The target was the carboxypeptidase regulatory-like domain-containing protein from Conchiformibius steedae.

Target sequence: MSLRLPRRAAVSSRYSGRGYIAGTGAGIVTVNGIPARRKIYLYDCASMRCVRSTWSAADGTYRLSHLDHRRDYLLLARDYKGEYEPVAYDFVRPKVDSG

Starting antibody Fv, numbered sequentially along each chain: VH: QVQLTESGPGLVAPSQSLSITCTVSGFSLTSYHVHWVRQPPGKGLEWLVVIFKNGSAFYNSALKSRLSISKDNSKSQVFLKMNSLQTDDTAMYYCARLGEENYWGQGTTLTVSS VL: DIELTQSPATLSVTPGDSVSLSCRASQSVDTYLHWYQQKSHESPRLLIKYVSTLDSGIPSRFSGSGSGTDFTLSINSVETEDFGMYFCQQSSGLPYTFGGGTKLEIK

Structure prediction before any mutation:
Amino acid sequence: MSLRLPRRAAVSSRYSGRGYIAGTGAGIVTVNGIPARRKIYLYDCASMRCVRSTWSAADGTYRLSHLDHRRDYLLLARDYKGEYEPVAYDFVRPKVDSG
Amino acid sequence: QVQLTESGPGLVAPSQSLSITCTVSGFSLTSYHVHWVRQPPGKGLEWLVVIFKNGSAFYNSALKSRLSISKDNSKSQVFLKMNSLQTDDTAMYYCARLGEENYWGQGTTLTVSS
Amino acid sequence: DIELTQSPATLSVTPGDSVSLSCRASQSVDTYLHWYQQKSHESPRLLIKYVSTLDSGIPSRFSGSGSGTDFTLSINSVETEDFGMYFCQQSSGLPYTFGGGTKLEIK
């Protein structure tokens, strides 16, 4: 079953803040266990609006910045070529930079 | 806390092989990538290789034929090997955890000289 | 490989001056552009990650800006401890690459 979600990020200050979501190390984004560059979409869990998008780095790492840290997000990494299934992380809560 | 420490032979003759060990503490090698970077004296930084948390690797293509990397997760050690050393491989060699938080070792000097 | 070109190669300034260092990428690196400081006989120190986010413990006189291919590190009111080498680094592509550096020196 395929789930179609909006892929155009909404520009709104209600999703902005000092929070960030980052994937580091081996990265969250892999294809068959190998780190990969993929388009990442971020959705507000409460509304399911697409609030941010970015490309992961070639090593699968990424950072989404300036997020309202009081919200939970769904993070979706998809294969823009359609060769592999998407990867999703639900209820991701942003961290706040300490300093 | 998070620490990386390089150890290597110091002085090696041309055409020989280098083995450098990076010992890490404060984090698991199954959770983070580890990178190797070198810096020739008075020059800039050159990225060499990453070993990913799952054990696969990506090498700088200019050096790929001479480099190999492996790790032992249980010993918290990453091993870098470089074959066919030349004098221009003389450099400080660093291991590092790069990303949202950056941690560098203090480096180990390799001198390649007759 | 993604080439990073830093300019100028050297900046000579008096403490209290404000300066800007340039880094230009041969192709877009999105926001995966980072800045390091390196003093003699030390490991590189991350200053700014992802274009504009200060690393923990970095003074607010440092700031970063730019997007895509053109990036700037700014130091507002240089202090004596700021002299040394500055490198940009991209993590968008593999291999990671570093710029050639800008030396910040006392006039």
């Amino acid at each position: 079953m395929s789930l179609r979600l909006p892929r155009r990020a909404a520009v709104s200050s209600r999703y902005s803040g000092r929070g960030y979501i980052a994937g580091t190390g081996a990265g969250i984004v892999t294809v068959n266990g190998i780190p990969a560059r993929r388009k990442i979409y971020l959705y507000d869990c409460a509304s399911m609006r697409c609030v941010r998008s970015t490309w992961s780095a070639a090593d699968g790492t990424y950072r989404l910045s300036h997020l309202d840290h009081r919200r939970d997000y769904l993070l979706l990494a998809r294969d823009y070529k359609g060769e592999y299934e998407p990867v999703a992380y639900d209820f991701v809560r942003p961290k706040v930079d300490s300093g | 806390q998070v620490q990386l420490t390089e150890s290597g032979p110091g002085l090696v003759a041309p055409s020989q092989s280098l083995s450098i060990t990076c010992t890490v503490s404060g984090f698991s090698l199954t959770s983070y990538h580890v990178h190797w970077v070198r810096q020739p004296p008075g020059k800039g930084l050159e990225w060499l290789v990453v070993i990913f948390k799952n054990g696969s690797a990506f090498y700088n293509s200019a050096l790929k034929s001479r480099l190999s990397i492996s790790k032992d997760n249980s010993k918290s050690q990453v091993f870098l090997k470089m074959n066919s050393l030349q004098t221009d491989d003389t450099a400080m060699y660093y291991c590092a955890r790069l990303g949202e938080e950056n941690y560098w070792g203090q480096g180990t000097t390799l001198t390649v000289s007759s | 490989d993604i080439e990073l070109t830093q300019s100028p190669a050297t900046l000579s300034v008096t403490p209290g001056d404000s300066v800007s260092l340039s880094c230009r990428a041969s192709q877009s690196v999105d926001t995966y552009l980072h800045w390091y400081q390196q003093k003699s006989h030390e490991s590189p120190r991350l200053l700014i990650k992802y274009v504009s986010t200060l690393d923990s413990g970095i003074p607010s006189r440092f700031s970063g800006s730019g997007s895509g291919t053109d990036f700037t590190l700014s130091i507002n009111s240089v202090e004596t401890e700021d002299f040394g080498m500055y490198f940009c680094q991209q993590s968008s592509g593999l291999p990671y690459t570093f710029g050639g550096g800008t030396k910040l020196e006392i006039k």

The structures and binding effects described here, however plausible, were computed and not measured.

## Mutant 1: light-chain S92A

Light-chain S92, in CDR-L3, hydrogen-bonded to target R37 and made a backbone-to-backbone hydrogen bond with target A58. The predicted effect of S92A on binding was severely detrimental.

The mutant could not be placed on the target with confidence, so the starting design remained the incumbent, the best design so far. Alanine probably offered too little here, giving up serine's hydroxyl without adding any surface in return.

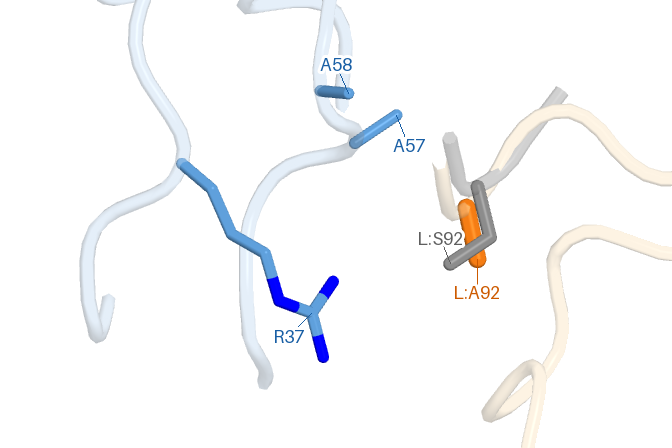
Light-chain S92A near target R37, A57 and A58, with the old side chain in gray, the new one in orange and the target's residues in blue. Throughout, dashed lines are the polar contacts of just the one model drawn; some don't hold up in repeat predictions, and the text doesn't count them.

## Mutant 2: heavy-chain Y32E

Heavy-chain Y32, in CDR-H1, rested against target G25. Introducing Y32E gave much looser predicted binding.

No reliable complex emerged, and the replacement was dropped. A carboxylate may have been costly to bury beside an uncharged target loop, although one lost contact with a glycine hardly explained so large a fall.

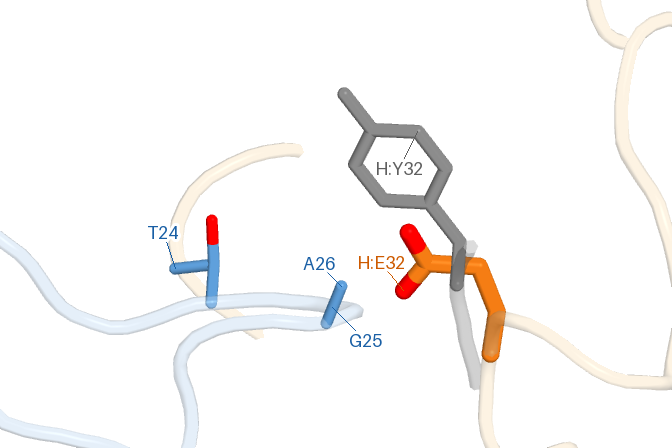
Heavy-chain Y32E beside target T24, G25 and A26.

## Mutant 3: light-chain Y32F

Light-chain Y32, in CDR-L1, lay against target W55, S56, A57 and Y62 and hydrogen-bonded to the backbone of W55. Y32F was predicted to strongly disfavor binding to the target.

The binding arrangement became uncertain, and the tyrosine stayed. Phenylalanine keeps the ring and lacks only the hydroxyl, which suggested that this group anchored the residue to the target's backbone. Backbone polar groups generally need a hydrogen-bond partner once they are shielded from water.

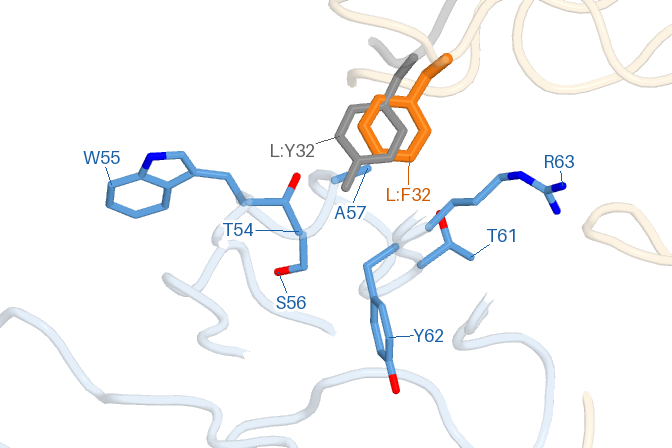
Light-chain Y32F among target residues including W55, S56, A57, T61 and Y62.

## Mutant 4: heavy-chain K53Y

Heavy-chain K53, in CDR-H2, only grazed target A26 and G27. With K53Y in place, predicted binding was stronger than for the incumbent.

The tyrosine settled against target G25, A26 and I28. Elsewhere, heavy-chain S31 gained a backbone-to-backbone hydrogen bond with target A26, heavy-chain H33 reached target I28, and light-chain Y32 hydrogen-bonded to the backbone of target T61. Heavy-chain Y32 lost its contact with target G25. A broad ring likely suited this loop of small and nonpolar residues better than a flexible, charged lysine did. This mutant became the incumbent.

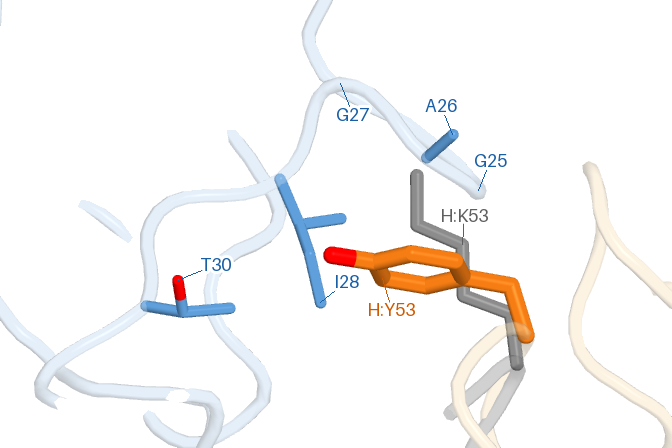
Heavy-chain K53Y at the target loop containing G25, A26, G27 and I28.

## Mutant 5: light-chain D30E

Light-chain D30, in CDR-L1, formed a salt bridge with target R37. Against the incumbent, D30E likely tied on predicted binding.

Glutamate kept the salt bridge, while light-chain S92 lost its hydrogen bonds to that arginine. The longer acid seemed to rearrange how R37 was held without any net benefit, and it was not adopted.

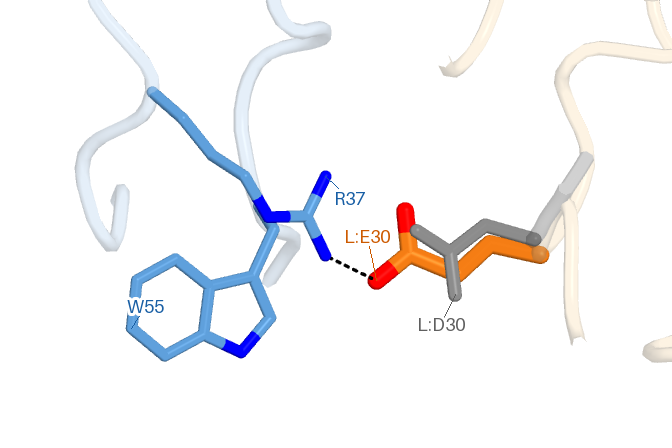
Light-chain D30E near target R37 and W55.

## Mutant 6: heavy-chain F52L

Heavy-chain F52, in CDR-H2, sat against target P35 and D59. Predicted binding by the F52L mutant resembled that of the incumbent.

Leucine touched only P35, but heavy-chain F58 now met both target residues. The contact of heavy-chain H33 with target I28 disappeared, as did the hydrogen bonds from heavy-chain N54 to target G33 and from light-chain Y32 to target T61. Leucine's nonpolar bulk, helped by the nearby ring, apparently covered the proline well enough. The incumbent kept F52.

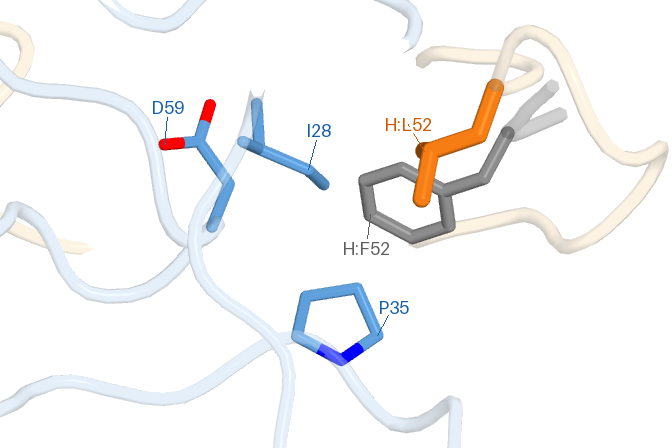
Heavy-chain F52L with target I28, P35 and D59.

## Mutant 7: heavy-chain S31I

Heavy-chain S31, in CDR-H1, engaged target A26 through a hydrogen bond between their backbones. The computed effect of S31I on binding was favorable.

Isoleucine preserved that bond, and heavy-chain H33 gained one to the backbone of target G25. The new side chain made no clear contact of its own, so the benefit may have been indirect, with a branched residue steadying CDR-H1 against the target loop. S31I was carried forward alongside K53Y.

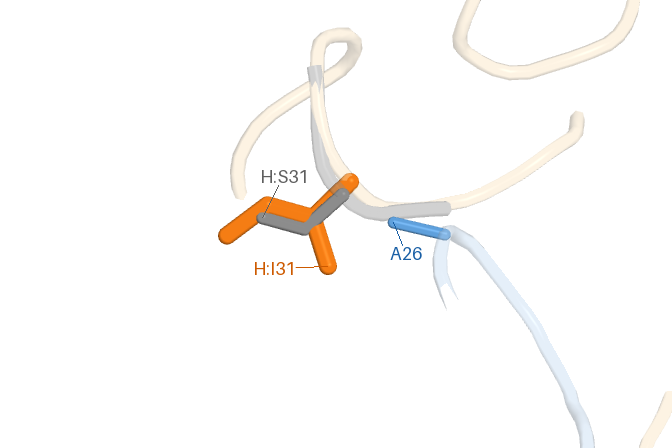
Heavy-chain S31I next to target A26.

## Mutant 8: heavy-chain Y53V

In the incumbent, heavy-chain Y53 leaned on target A26 and I28. Introducing Y53V loosened predicted binding drastically.

The mutant had no trustworthy placement on the target, and tyrosine was retained. Being nonpolar was evidently not enough at this position. Valine may have been too short to reach the loop, or its branching may have disturbed CDR-H2, since even the long, lightly engaged lysine had supported a complex.

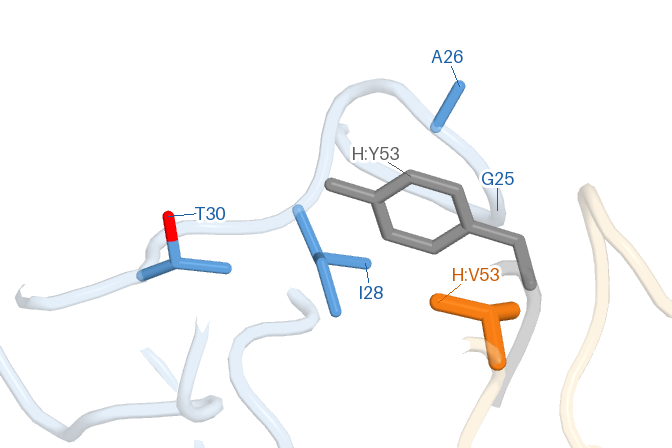
Heavy-chain Y53V facing target G25, A26, I28 and T30.

## Mutant 9: light-chain S92W

Light-chain S92 hydrogen-bonded to target R37 through both its side chain and its backbone, and also paired with the backbone of target A58. S92W was predicted to favor binding to the target.

Tryptophan kept both backbone bonds and spread across target R37, W55 and A57. Light-chain Y32 gave up its contact with target S56 and a hydrogen bond to the backbone of target A57. An indole ring can lie well against both arginine and another aromatic, and that added surface probably outweighed the lost hydroxyl. S92W joined the two heavy-chain replacements in the new incumbent.

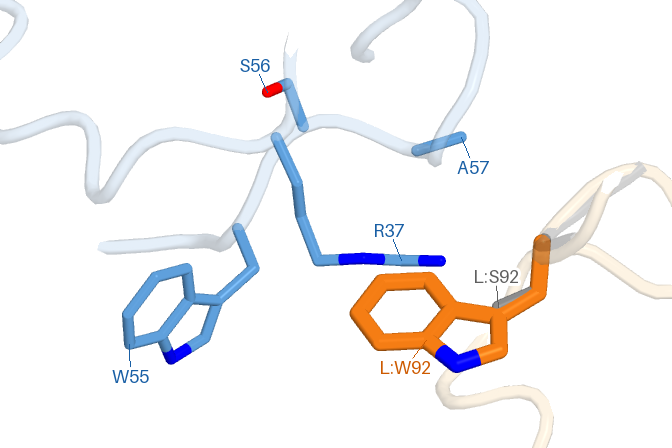
Light-chain S92W with target R37, W55, S56 and A57.

## Mutant 10: light-chain S56I

Light-chain S56, in CDR-L2, just brushed target S98. With S56I in place, modelled binding was about the same as for the incumbent.

Isoleucine made equally slight contact with S98. At this edge of the interface there was probably little for a nonpolar side chain to bury, and the replacement was set aside.

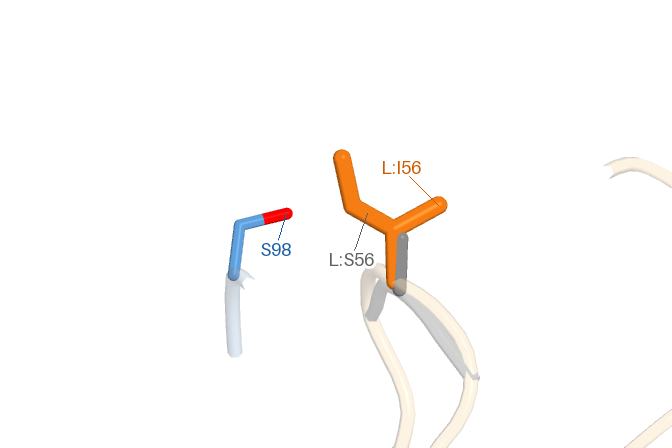
Light-chain S56I near target S98.

## Mutant 11: light-chain S56N

The same light-chain serine, at the fringe of target S98, was next changed to asparagine. S56N was expected to draw level with the incumbent on binding.

The amide found no hydrogen-bond partner on the target and remained only marginally in touch with S98. Similar results for polar and nonpolar residues suggested a position facing mostly water. Serine stayed.

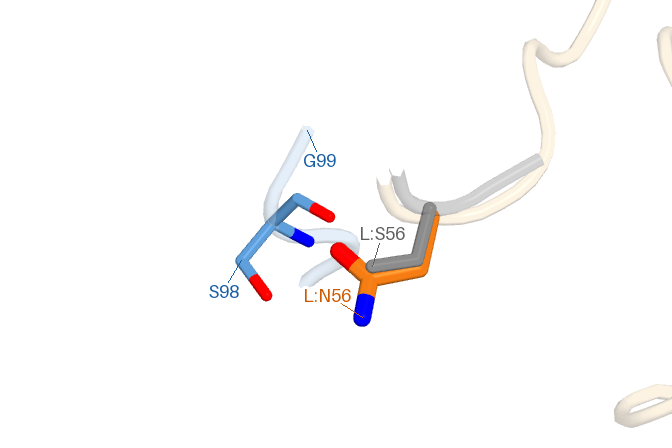
Light-chain S56N near target S98 and G99.

## Mutant 12: light-chain W92A

Light-chain W92 covered target R37, W55 and A57, while its backbone hydrogen-bonded to target R37 and A58. Predicted binding by the W92A mutant trailed far behind that of the incumbent.

Alanine held on to only the backbone bond with A58. Light-chain D30 formed a salt bridge with target R37, and light-chain Y32 recovered its contacts with target S56 and A57, but these did not make up the loss. Both alanine mutants thus suggested that position 92 needed a side chain able to engage the target, through serine's hydroxyl or, better, tryptophan's ring. W92 was kept.

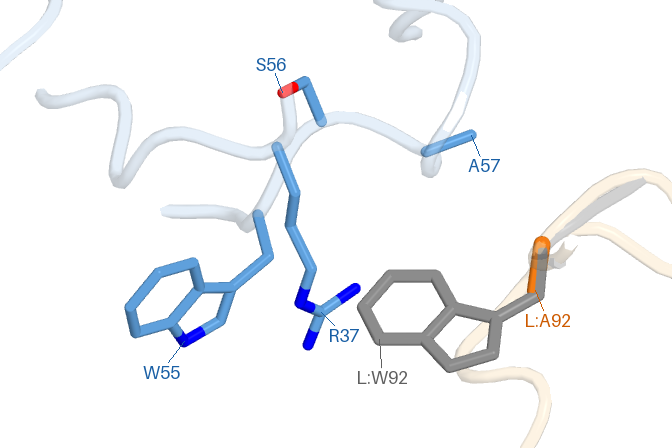
Light-chain W92A opposite target R37, W55, S56 and A57.

## Mutant 13: heavy-chain F52T

By this stage, heavy-chain F52 touched target I28 as well as P35 and D59. The predicted effect of F52T on binding was detrimental.

Threonine scarcely reached P35, and heavy-chain H33 lost its hydrogen bond to target G25. New contacts appeared between heavy-chain F58 and target P35, heavy-chain Y53 and target G25, and light-chain Y32 and target S56, without rescuing the mutant. Given that leucine had been tolerated, the position seemed to need nonpolar bulk more than aromaticity. The incumbent was unchanged.

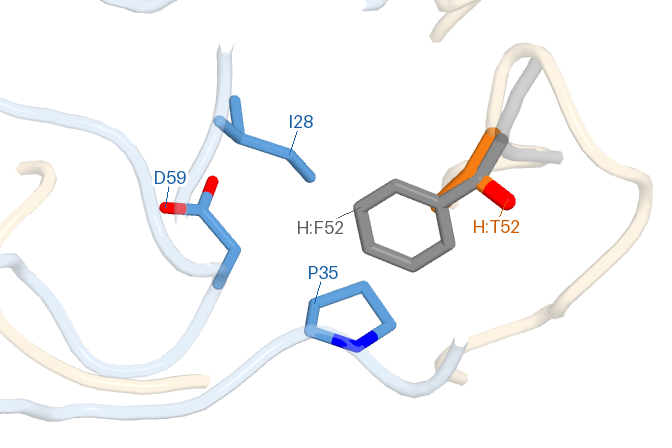
Heavy-chain F52T with target I28, P35 and D59.

## Mutant 14: light-chain T53F

Light-chain T53, in CDR-L2, made only glancing contact with target R63 and D97. Introducing T53F left predicted binding steady.

Phenylalanine lay against target R63, S65, H66 and D97, yet the wider contact brought no advantage. Covering so polar a patch may have cost as much in displaced water as it returned in packing. The replacement was not kept.

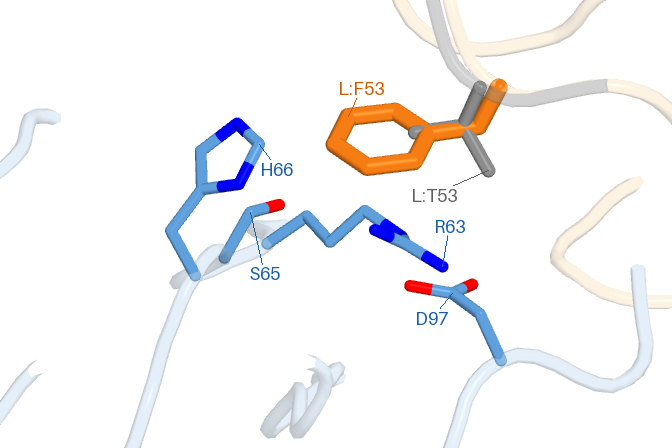
Light-chain T53F beside target R63, S65, H66 and D97.

## Mutant 15: light-chain L94F

Light-chain L94, in CDR-L3, rested on target A58 and D59. L94F had a neutral influence on computed binding to the target.

The ring met the same two residues, while heavy-chain E100 picked up a contact with target T24 and light-chain Y32 one with target S56. Leucine probably already covered what this small stretch of loop had to offer, and it remained in place.

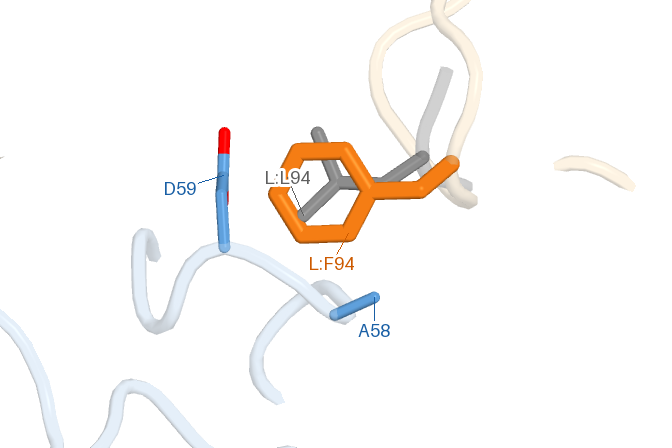
Light-chain L94F against target A58 and D59.

## Mutant 16: heavy-chain S56W

Heavy-chain S56, in CDR-H2, lay just within reach of target G33 and P35. With S56W in place, predicted binding was comparable to the incumbent's.

Tryptophan packed against target I34 and P35, and heavy-chain Y53 gained a contact with target G25. These contacts did not explain the lack of improvement, though the ring may have stayed too exposed to contribute much. The replacement was not adopted.

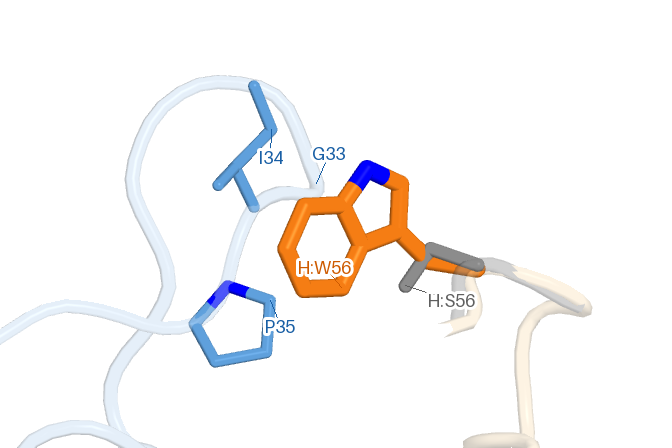
Heavy-chain S56W near target G33, I34 and P35.

## The final design

The best design carried heavy-chain S31I and K53Y and light-chain S92W. It was predicted to bind far better than the starting antibody, with a confidently modelled interface.

Final sequence: VH: QVQLTESGPGLVAPSQSLSITCTVSGFSLTIYHVHWVRQPPGKGLEWLVVIFYNGSAFYNSALKSRLSISKDNSKSQVFLKMNSLQTDDTAMYYCARLGEENYWGQGTTLTVSS VL: DIELTQSPATLSVTPGDSVSLSCRASQSVDTYLHWYQQKSHESPRLLIKYVSTLDSGIPSRFSGSGSGTDFTLSINSVETEDFGMYFCQQSWGLPYTFGGGTKLEIK

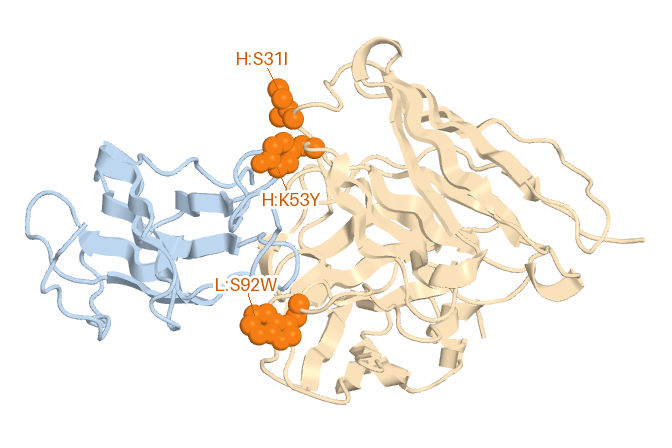
The whole final complex, with the target in pale blue, the binder in pale orange and the side chains that differ from the start as orange spheres.

## What this target wanted

On the heavy chain, the predictions favored a large aromatic at position 53 against target A26 and I28, and phenylalanine or leucine at 52 over target P35. Isoleucine was preferred to serine at 31, where the backbone paired with target A26. On the light chain, they favored tryptophan at 92 across target R37, W55 and A57, and tyrosine at 32, whose hydroxyl appeared to secure the target's backbone at W55 and T61.

Other contacts supported the final model but were never varied. Heavy-chain H33 and N54 hydrogen-bonded to the backbone of target G25 and G33, respectively, and heavy-chain E100 formed a salt bridge with target R63. Light-chain Y50 lay against that arginine, and light-chain Y96 hydrogen-bonded to target D59.

The predictions argued against alanine at light-chain 92, phenylalanine at light-chain 32, glutamate at heavy-chain 32, threonine at heavy-chain 52 and valine at heavy-chain 53. Larger side chains brought no gain at light-chain 30, 53, 56 and 94 or at heavy-chain 56. Added bulk was favored chiefly at the target's G25 to I28 loop and its R37 and W55 patch, with the hydrogen bonds to the target's backbone largely kept intact.